# Binder features favored at the Leu94 face of a DUF5615 domain

## The target and its site

The target is a DUF5615 domain-containing protein from a Pyrinomonadaceae bacterium, and the binder is a nanobody. The structures and the binding outcomes described here all come from computation; none has been measured in a laboratory.

Target sequence: MKKKILLDHCLDWRLERYLPGHKVVTALDMGWDKVKNGALLSLAEGESFEVFITADQNLQYQQNLSGRTISIIVLVTQRNVLASLIPLAPKVLLTLETIQPGELVEVSA

Starting nanobody: QVQLQESGGGLVQAGGSLRLSCAASGRTDDILAMGWFRKAPGKEREFVAAIGRIGDRPYYADSVKGRFAFSRDNAKNTVYLQMNSLKPEDTAVYYCVALVYSYYGAIVGGIDLYWGQGTQVTVSS

Predicted complex (target, then binder):
Amino acid sequence: MKKKILLDHCLDWRLERYLPGHKVVTALDMGWDKVKNGALLSLAEGESFEVFITADQNLQYQQNLSGRTISIIVLVTQRNVLASLIPLAPKVLLTLETIQPGELVEVSA
Amino acid sequence: QVQLQESGGGLVQAGGSLRLSCAASGRTDDILAMGWFRKAPGKEREFVAAIGRIGDRPYYADSVKGRFAFSRDNAKNTVYLQMNSLKPEDTAVYYCVALVYSYYGAIVGGIDLYWGQGTQVTVSS
Repeated sequence: MKKKILLDHCLDWRLERYLPGHKVVTALDMGWDKVKNGALLSLAEGESFEVFITADQNLQYQQNLSGRTISIIVLVTQRNVLASLIPLAPKVLLTLETIQPGELVEVSA
Repeated sequence: QVQLQESGGGLVQAGGSLRLSCAASGRTDDILAMGWFRKAPGKEREFVAAIGRIGDRPYYADSVKGRFAFSRDNAKNTVYLQMNSLKPEDTAVYYCVALVYSYYGAIVGGIDLYWGQGTQVTVSS
């Protein structure tokens, strides 16, 4: 199912090329690059984003996701660079077909 | 573990049809989603289609939307890719994939992606 995806500003925007058929918008493009995580999730829900993709592994310990409509995918790599993110794309694509509102899923190699 | 076996590839003329099958075995109850990717010579591996375990609406890449139909037979743990109106650019090795809840030796809550061996589809003009 096509998803509206918010890409965290710390992730390489070119990752969109590897998520075909989804509507990917970066936090930078929305002007949200300095918004803190809790406020960011609320803003994203207000703009009908369905999924937030981030590299922030601590989000699950910092935010109560109960009752949220947005789902979270956390990308886990040694280096936050495009070459390390591309191999995760197949897992992300399949995760998008099963992830539920308010769920957080970590995706690693 | 999950094992995936693709079948149904072959040679077909442009405009023709093929139906790919992917049978899953092993810990099939842990499968969360299944999908198809394809790899043509000189190109990066390309997403084709995916379906969630419970969902009844497959997701398709734009290049195949309207021509390919992805379906699932849960009783047989098998997914199908009906490929219609085939074009030479559809020529590739097609790989079945399964997203699986990781159990064996893994931390609770892990996910893994399993790949089949691939089946060749060749579309002649």

Numbering runs sequentially along each chain. The site combines a target helix (Pro90 to Thr98), a neighboring strand (Leu104 to Val107) and loops near Met1 and Gly21. In the starting model, the binder's Leu99, Val97 and Leu113 (CDR3), Ala33 (CDR1) and Phe37 (framework) cluster around the target's Leu94. Leu32 in CDR1 meets the target's Thr98, and Tyr59 in CDR2 reaches the loops. Below, "the parent" is the best design so far.

## Around Leu94 and Thr98

The Ala50 to Leu, Arg57 to Tyr variant will presumably show far weaker predicted binding than the parent, which is kept. Both CDR2 residues touch the target only lightly, Ala50 at Leu94 and Glu97, Arg57 at Glu97. The model does not settle where the new side chains go; added bulk at Ala50 may be hard to fit.

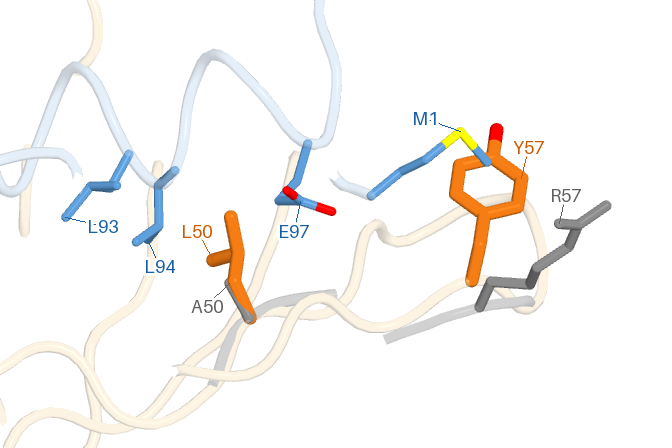
Ala50 to Leu and Arg57 to Tyr laid onto the earlier pose, with the old side chains gray, the new ones orange and the target's Met1, Leu93, Leu94 and Glu97 blue. Throughout, dashed lines are the polar contacts of just the one model drawn; some don't hold up in repeat predictions, and the text doesn't count them.

Predicted binding strength for the Leu32 to Phe, Ile111 to Met variant seems far lower than for the parent, which stands. In CDR1, Phe32 still rests against the target's Thr98. In CDR3, Ile111 loses its side-chain packing against the target's Lys91, while Met111 gains a backbone hydrogen bond there. These contacts do not explain so large a drop.

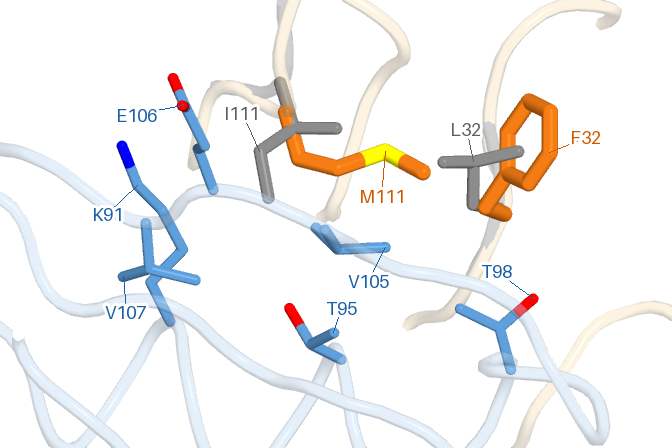
Leu32 to Phe and Ile111 to Met near the target's Lys91, Thr95, Thr98, Val105, Glu106 and Val107.

Per the model, binding after Leu32 to Tyr and Ala98 to Arg, relative to the parent, moves sharply downward, so the parent is unchanged. Leu32 covers the target's Thr98, and Ala98 in CDR3 grazes Leu94. Neither replacement has a dependable position. Placing a large, charged arginine near Leu94 may be unfavorable, though the two substitutions are not separated.

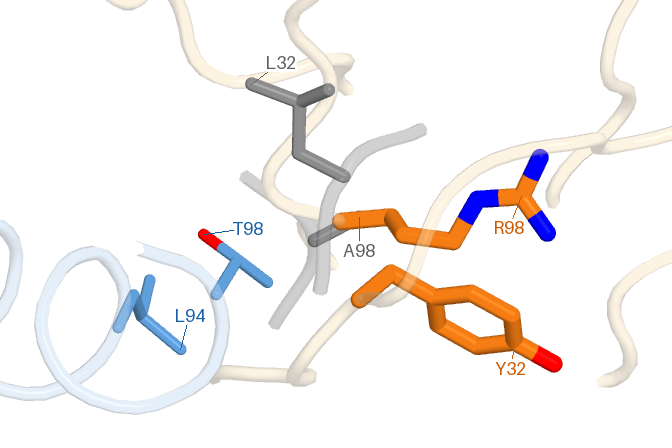
Leu32 to Tyr and Ala98 to Arg near the target's Leu94 and Thr98.

Consider Ile51 to Pro with Leu99 to His, which tends to worsen predicted binding greatly; the parent remains. Ile51 in CDR2 has a slight contact with the target's Glu97, whereas Leu99 lies against Leu94 and Thr95. The modelled placement of both new residues is unreliable. Histidine is more polar than leucine, which may suit Leu94 less well.

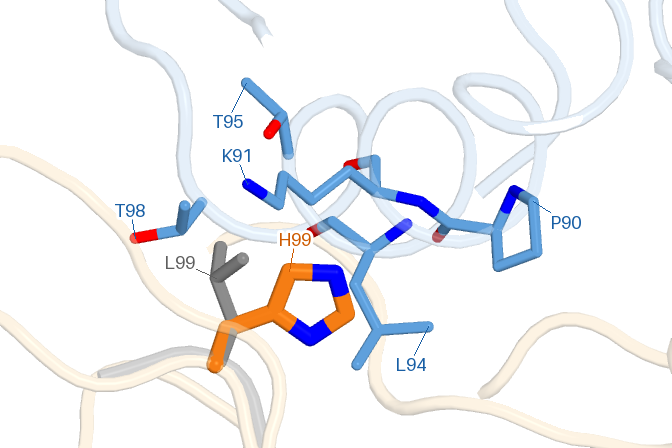
Leu99 to His laid onto the earlier pose, near the target's Pro90, Lys91, Leu94, Thr95 and Thr98.

The Ala33 to Gly, Leu99 to Ile, Tyr104 to Phe variant will presumably show far weaker predicted binding than the parent, which carries on. Ala33 and Leu99 both contact the target's Leu94; Tyr104, also in CDR3, has no steady contact. Glycine removes Ala33's small nonpolar side chain, a possible loss, but the new contacts are too uncertain to assign a cause.

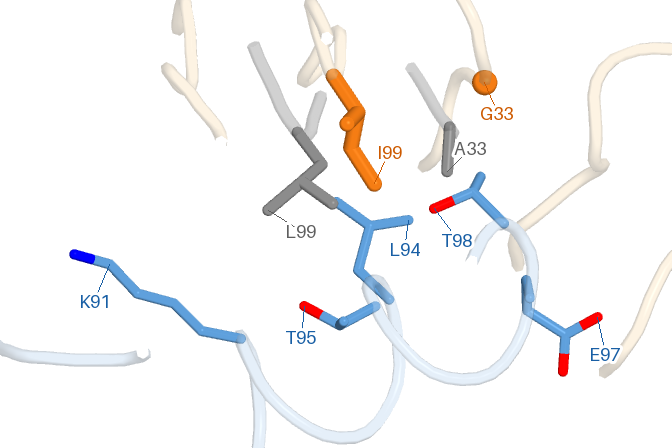
Ala33 to Gly and Leu99 to Ile near the target's Lys91, Leu94, Thr95, Glu97 and Thr98.

## CDR3 beside Val105, with CDR1 and CDR2

Predicted binding strength for the Ile54 to Tyr, Ile111 to Val variant seems far higher than for the parent, and it becomes the new parent. Tyr54 in CDR2 now lightly touches the target's Thr98 and Gln100. Val111 leaves Lys91 for Val105, a nonpolar pairing that may help. Elsewhere, Leu32 gains a backbone hydrogen bond to Thr98 and Gly109 a backbone-to-backbone one with Glu106, while Ala33 and Phe47 lose contacts with Leu94 and Pro20. Credit cannot be divided between the two substitutions.

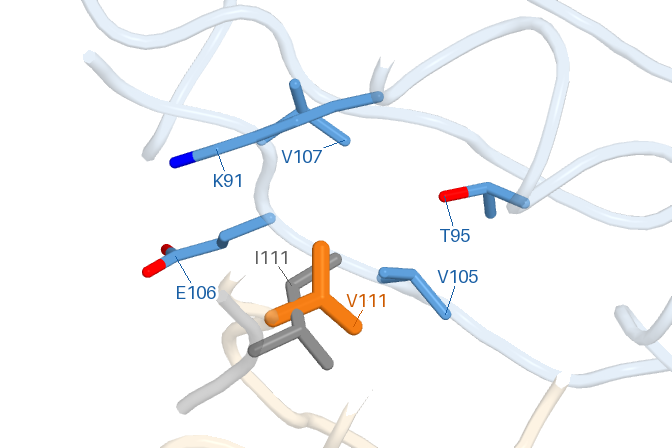
Ile111 to Val near the target's Lys91, Thr95, Val105, Glu106 and Val107.

Per the model, binding after Gly52 to His, Tyr59 to Leu and Gly109 to Trp, relative to the parent, moves sharply downward, and the parent is retained. His52 in CDR2 packs more fully against the target's Glu97 and Thr98, and Trp109 in CDR3 adds contacts with Glu103, Leu104 and Val105. Leu59 loses the tyrosine's hydrogen bonds to the backbone of Pro20 and Gly21. Leucine's side chain cannot replace those bonds, but their share of the drop is unknown.

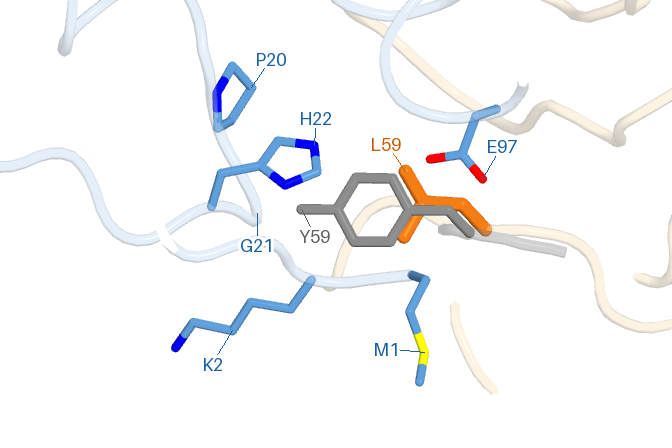
Tyr59 to Leu near the target's Met1, Lys2, Pro20, Gly21, His22 and Glu97.

Consider Leu32 to Arg with Gly52 to Trp, which tends to worsen predicted binding greatly, leaving the parent in place. Arg32 and Trp52 both lie against the target's Thr98, and the binder's Tyr101 gains a hydrogen bond there. The backbone hydrogen bond from position 32 to Thr98 disappears. Overall, the richer contacts do not explain the result.

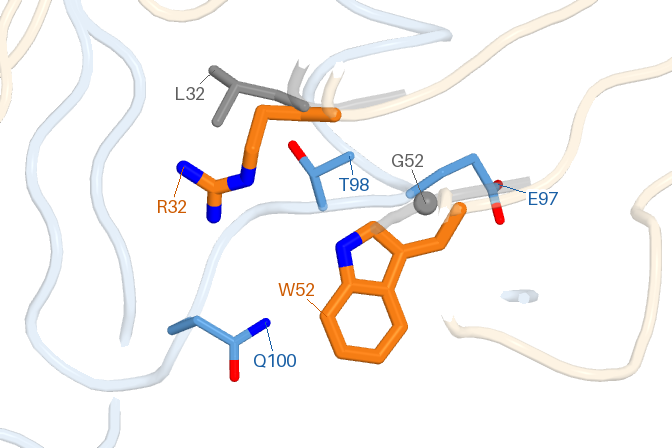
Leu32 to Arg and Gly52 to Trp near the target's Glu97, Thr98 and Gln100.

The Leu32 to Gln, Val97 to Gln, Tyr101 to Asn variant will presumably show far weaker predicted binding than the parent, which is not replaced. Leu32 meets the target's Thr98, Val97 packs against Leu94, and Tyr101 has no lasting contact. None of the new side chains is placed with confidence. Polar glutamine at position 97 may be a poor match for nonpolar Leu94.

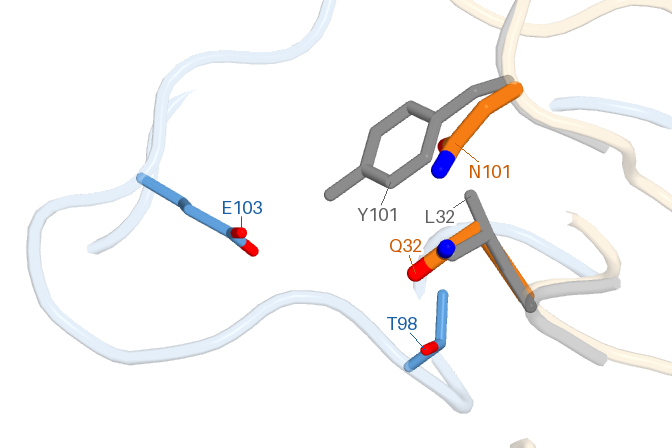
Leu32 to Gln and Tyr101 to Asn laid onto the earlier pose, near the target's Thr98 and Glu103.

Predicted binding strength for the Gly35 to Asn, Tyr59 to Leu variant seems far lower than for the parent, which holds. Gly35 in CDR1 lightly touches the target's Leu94, while Tyr59 contacts Met1, Gly21, His22 and Glu97. Both replacements lack a trustworthy position. Asparagine is larger and more polar than glycine, which may disturb the area near Leu94.

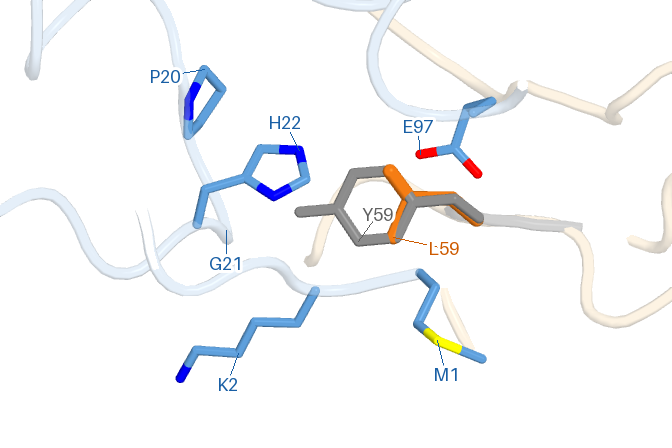
Tyr59 to Leu laid onto the earlier pose, near the target's Met1, Lys2, Pro20, Gly21, His22 and Glu97.

Per the model, binding after Leu99 to Tyr and Val111 to Leu, relative to the parent, moves sharply downward; the parent persists. Leu99 packs against the target's Leu94 and Thr95, and Val111 against Val105. Both substitutions add size at occupied positions, which may be hard to accommodate, but the model gives no clear new contacts to confirm it.

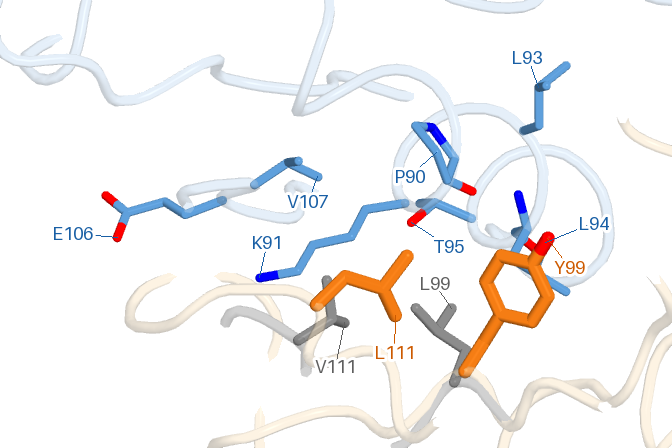
Leu99 to Tyr and Val111 to Leu laid onto the earlier pose, near the target's Pro90, Lys91, Leu93, Leu94, Thr95, Glu106 and Val107.

## The CDR3 edge along Leu104 and Glu106

Consider Ile107 to Asn with Gly109 to Ala, which tends to improve predicted binding; this variant is the new parent. Asn107, where isoleucine had no steady contact, lightly touches the target's Gln60 and Leu104. Ala109 keeps its backbone-to-backbone hydrogen bond with Glu106 and adds one with Leu104. That extra bond may contribute, though the substitutions are not tested apart.

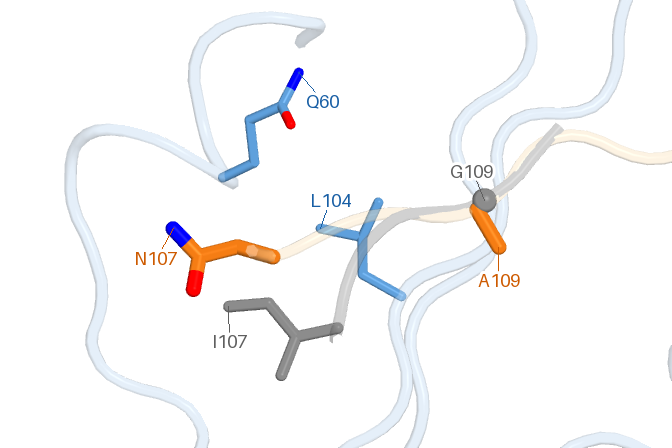
Ile107 to Asn and Gly109 to Ala near the target's Gln60 and Leu104.

The Tyr104 to Phe, Leu113 to Asp variant will presumably show weaker predicted binding than the parent, which stays. Position 104 lacks steady target contact before and after. Leu113 covers the target's Pro90, Lys91 and Leu94, whereas Asp113 keeps only Lys91. Losing nonpolar contact is a likely cost, despite aspartate's charge being opposite to lysine's.

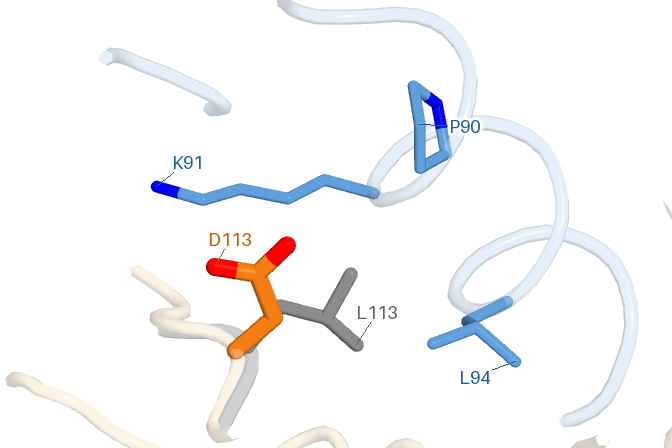
Leu113 to Asp near the target's Pro90, Lys91 and Leu94.

Predicted binding strength for the Tyr104 to Phe, Val108 to Ser variant seems about level with the parent, which is kept. Position 104 again makes no steady contact. Val108 packs against the target's Gln60, Leu104 and Glu106; Ser108 instead hydrogen-bonds to Gln60. That polar contact may offset the lost packing.

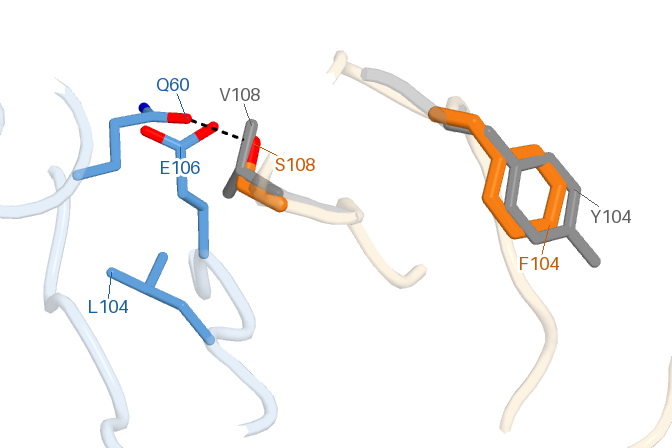
Tyr104 to Phe and Val108 to Ser near the target's Gln60, Leu104 and Glu106.

Per the model, binding after Leu99 to Ser and Tyr101 to Ser, relative to the parent, moves sharply downward, so the parent does not change. Ser99 retains Leu94 but loses the target's Thr95, and Ser101 loses tyrosine's hydrogen bond to Glu103. The smaller side chains offer less contact, a plausible cause, although other contacts shift too.

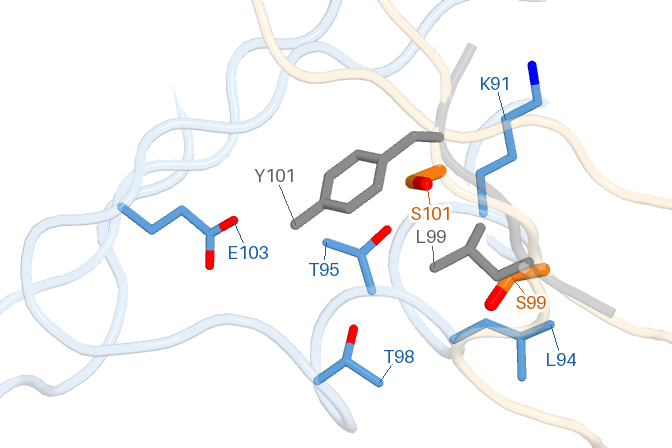
Leu99 to Ser and Tyr101 to Ser near the target's Lys91, Leu94, Thr95, Thr98 and Glu103.

Consider Asp30 to Ser, Tyr104 to Phe and Gly110 to Lys, which together tend to leave predicted binding about the same; the parent is retained. Positions 30 in CDR1 and 104 in CDR3 have no steady contact. Lys110 forms a salt bridge with the target's Glu106, but the binder's Tyr103 loses its hydrogen bond to that residue. The gain and loss may roughly cancel.

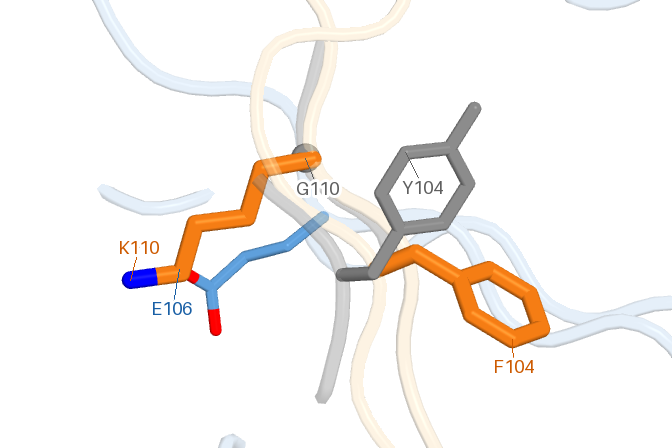
Tyr104 to Phe and Gly110 to Lys near the target's Glu106.

## Thr98, Glu103 and the Gly21 loop

The Leu32 to Asp, Tyr59 to Leu, Tyr101 to Lys variant will presumably show stronger predicted binding than the parent, and it takes over as parent. Asp32 still packs against the target's Thr98 but loses the backbone hydrogen bond. Leu59 keeps Gly21 and His22 while giving up Met1, Glu97 and the tyrosine's hydrogen bonds. Lys101 forms a salt bridge with Glu103 and a hydrogen bond to the backbone of Thr98. The opposite charges at 101 and Glu103 may help, but the three substitutions share the credit.

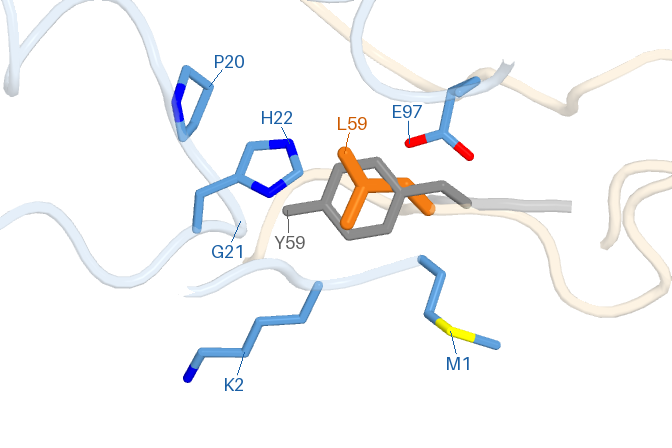
Tyr59 to Leu near the target's Met1, Lys2, Pro20, Gly21, His22 and Glu97.

Predicted binding strength for the Met34 to Ser, Leu59 to Tyr variant seems about level with the parent, which remains. Ser34 in CDR1 grazes the target's Leu94 just as methionine does. Tyr59 regains Met1 and hydrogen bonds to the backbone of Pro20 and Gly21, while contacts by Phe47 with Pro20 and Val111 with Lys91 disappear. These changes may balance.

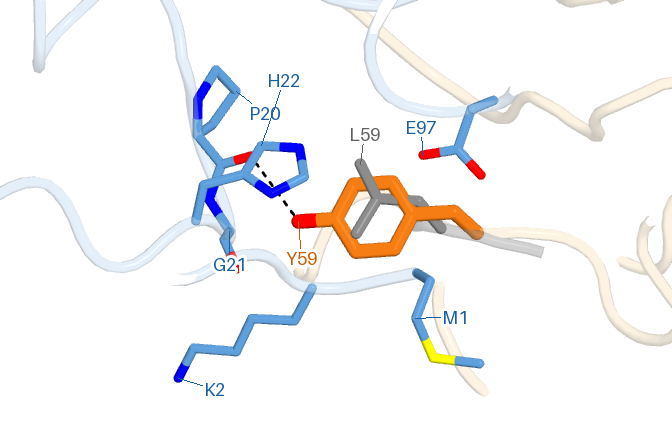
Leu59 to Tyr near the target's Met1, Lys2, Pro20, Gly21, His22 and Glu97.

Per the model, binding after Leu99 to Phe, Tyr103 to Asn and Leu113 to Met, relative to the parent, moves sharply downward, and the parent is unchanged. Phe99 touches more of the target's helix, and Met113 keeps leucine's contacts. Asn103 only brushes Glu103, losing tyrosine's hydrogen bond and packing, while Val111 leaves Val105. Those losses may matter, but the mixed contacts do not settle the cause.

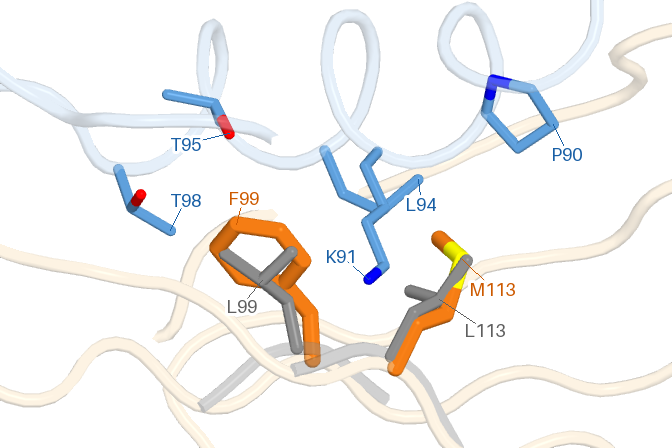
Leu99 to Phe and Leu113 to Met near the target's Pro90, Lys91, Leu94, Thr95 and Thr98.

## The complete interface

The best design overall carries Leu32 to Asp, Ile54 to Tyr, Tyr59 to Leu, Tyr101 to Lys, Ile107 to Asn, Gly109 to Ala and Ile111 to Val. Its predicted binding is far stronger than the starting design's.

Final nanobody: QVQLQESGGGLVQAGGSLRLSCAASGRTDDIDAMGWFRKAPGKEREFVAAIGRYGDRPLYADSVKGRFAFSRDNAKNTVYLQMNSLKPEDTAVYYCVALVKSYYGANVAGVDLYWGQGTQVTVSS

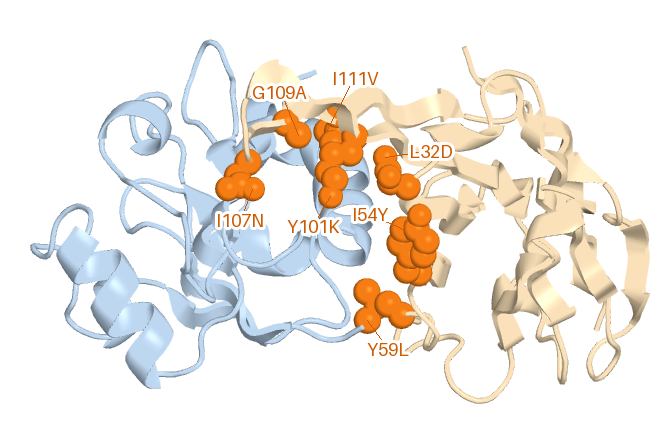
The whole final complex, with the target pale blue, the binder pale orange and the side chains that differ from the start shown as orange spheres.

## What this target wants from a binder

The predictions favor a nonpolar center around the target's Leu94, built from the binder's Ala33, Phe37, Ala50, Val97, Leu99 and Leu113. Leucine at 99 looks especially worth keeping: histidine, isoleucine, tyrosine, serine and phenylalanine all appear in variants with far weaker predicted binding, though always beside other substitutions. At 113, a nonpolar side chain is favored over aspartate. Val111 suits the nonpolar patch at Val105 and Val107.

Around that center, polar partners are favored. Lys101 and Tyr103 meet the target's Glu103, while backbone hydrogen bonds from 107 and 109 follow the strand at Leu104 and Glu106. Position 32 accepts aspartate in the best design; phenylalanine, tyrosine, arginine and glutamine occur only in combinations predicted to be far weaker, so their separate effects remain open.

Some positions look tolerant. Position 59 can be leucine or tyrosine in the later designs, and 108 can be valine or serine. Phenylalanine at 104 appears in two near-neutral variants, but Tyr104 hydrogen-bonds to Glu106 in the final model, where that substitution is untested.

The predictions advise caution with bulky or polar replacements at the small residues near Leu94, and with judging a design by its number of contacts: several variants gain contacts and still rank far lower.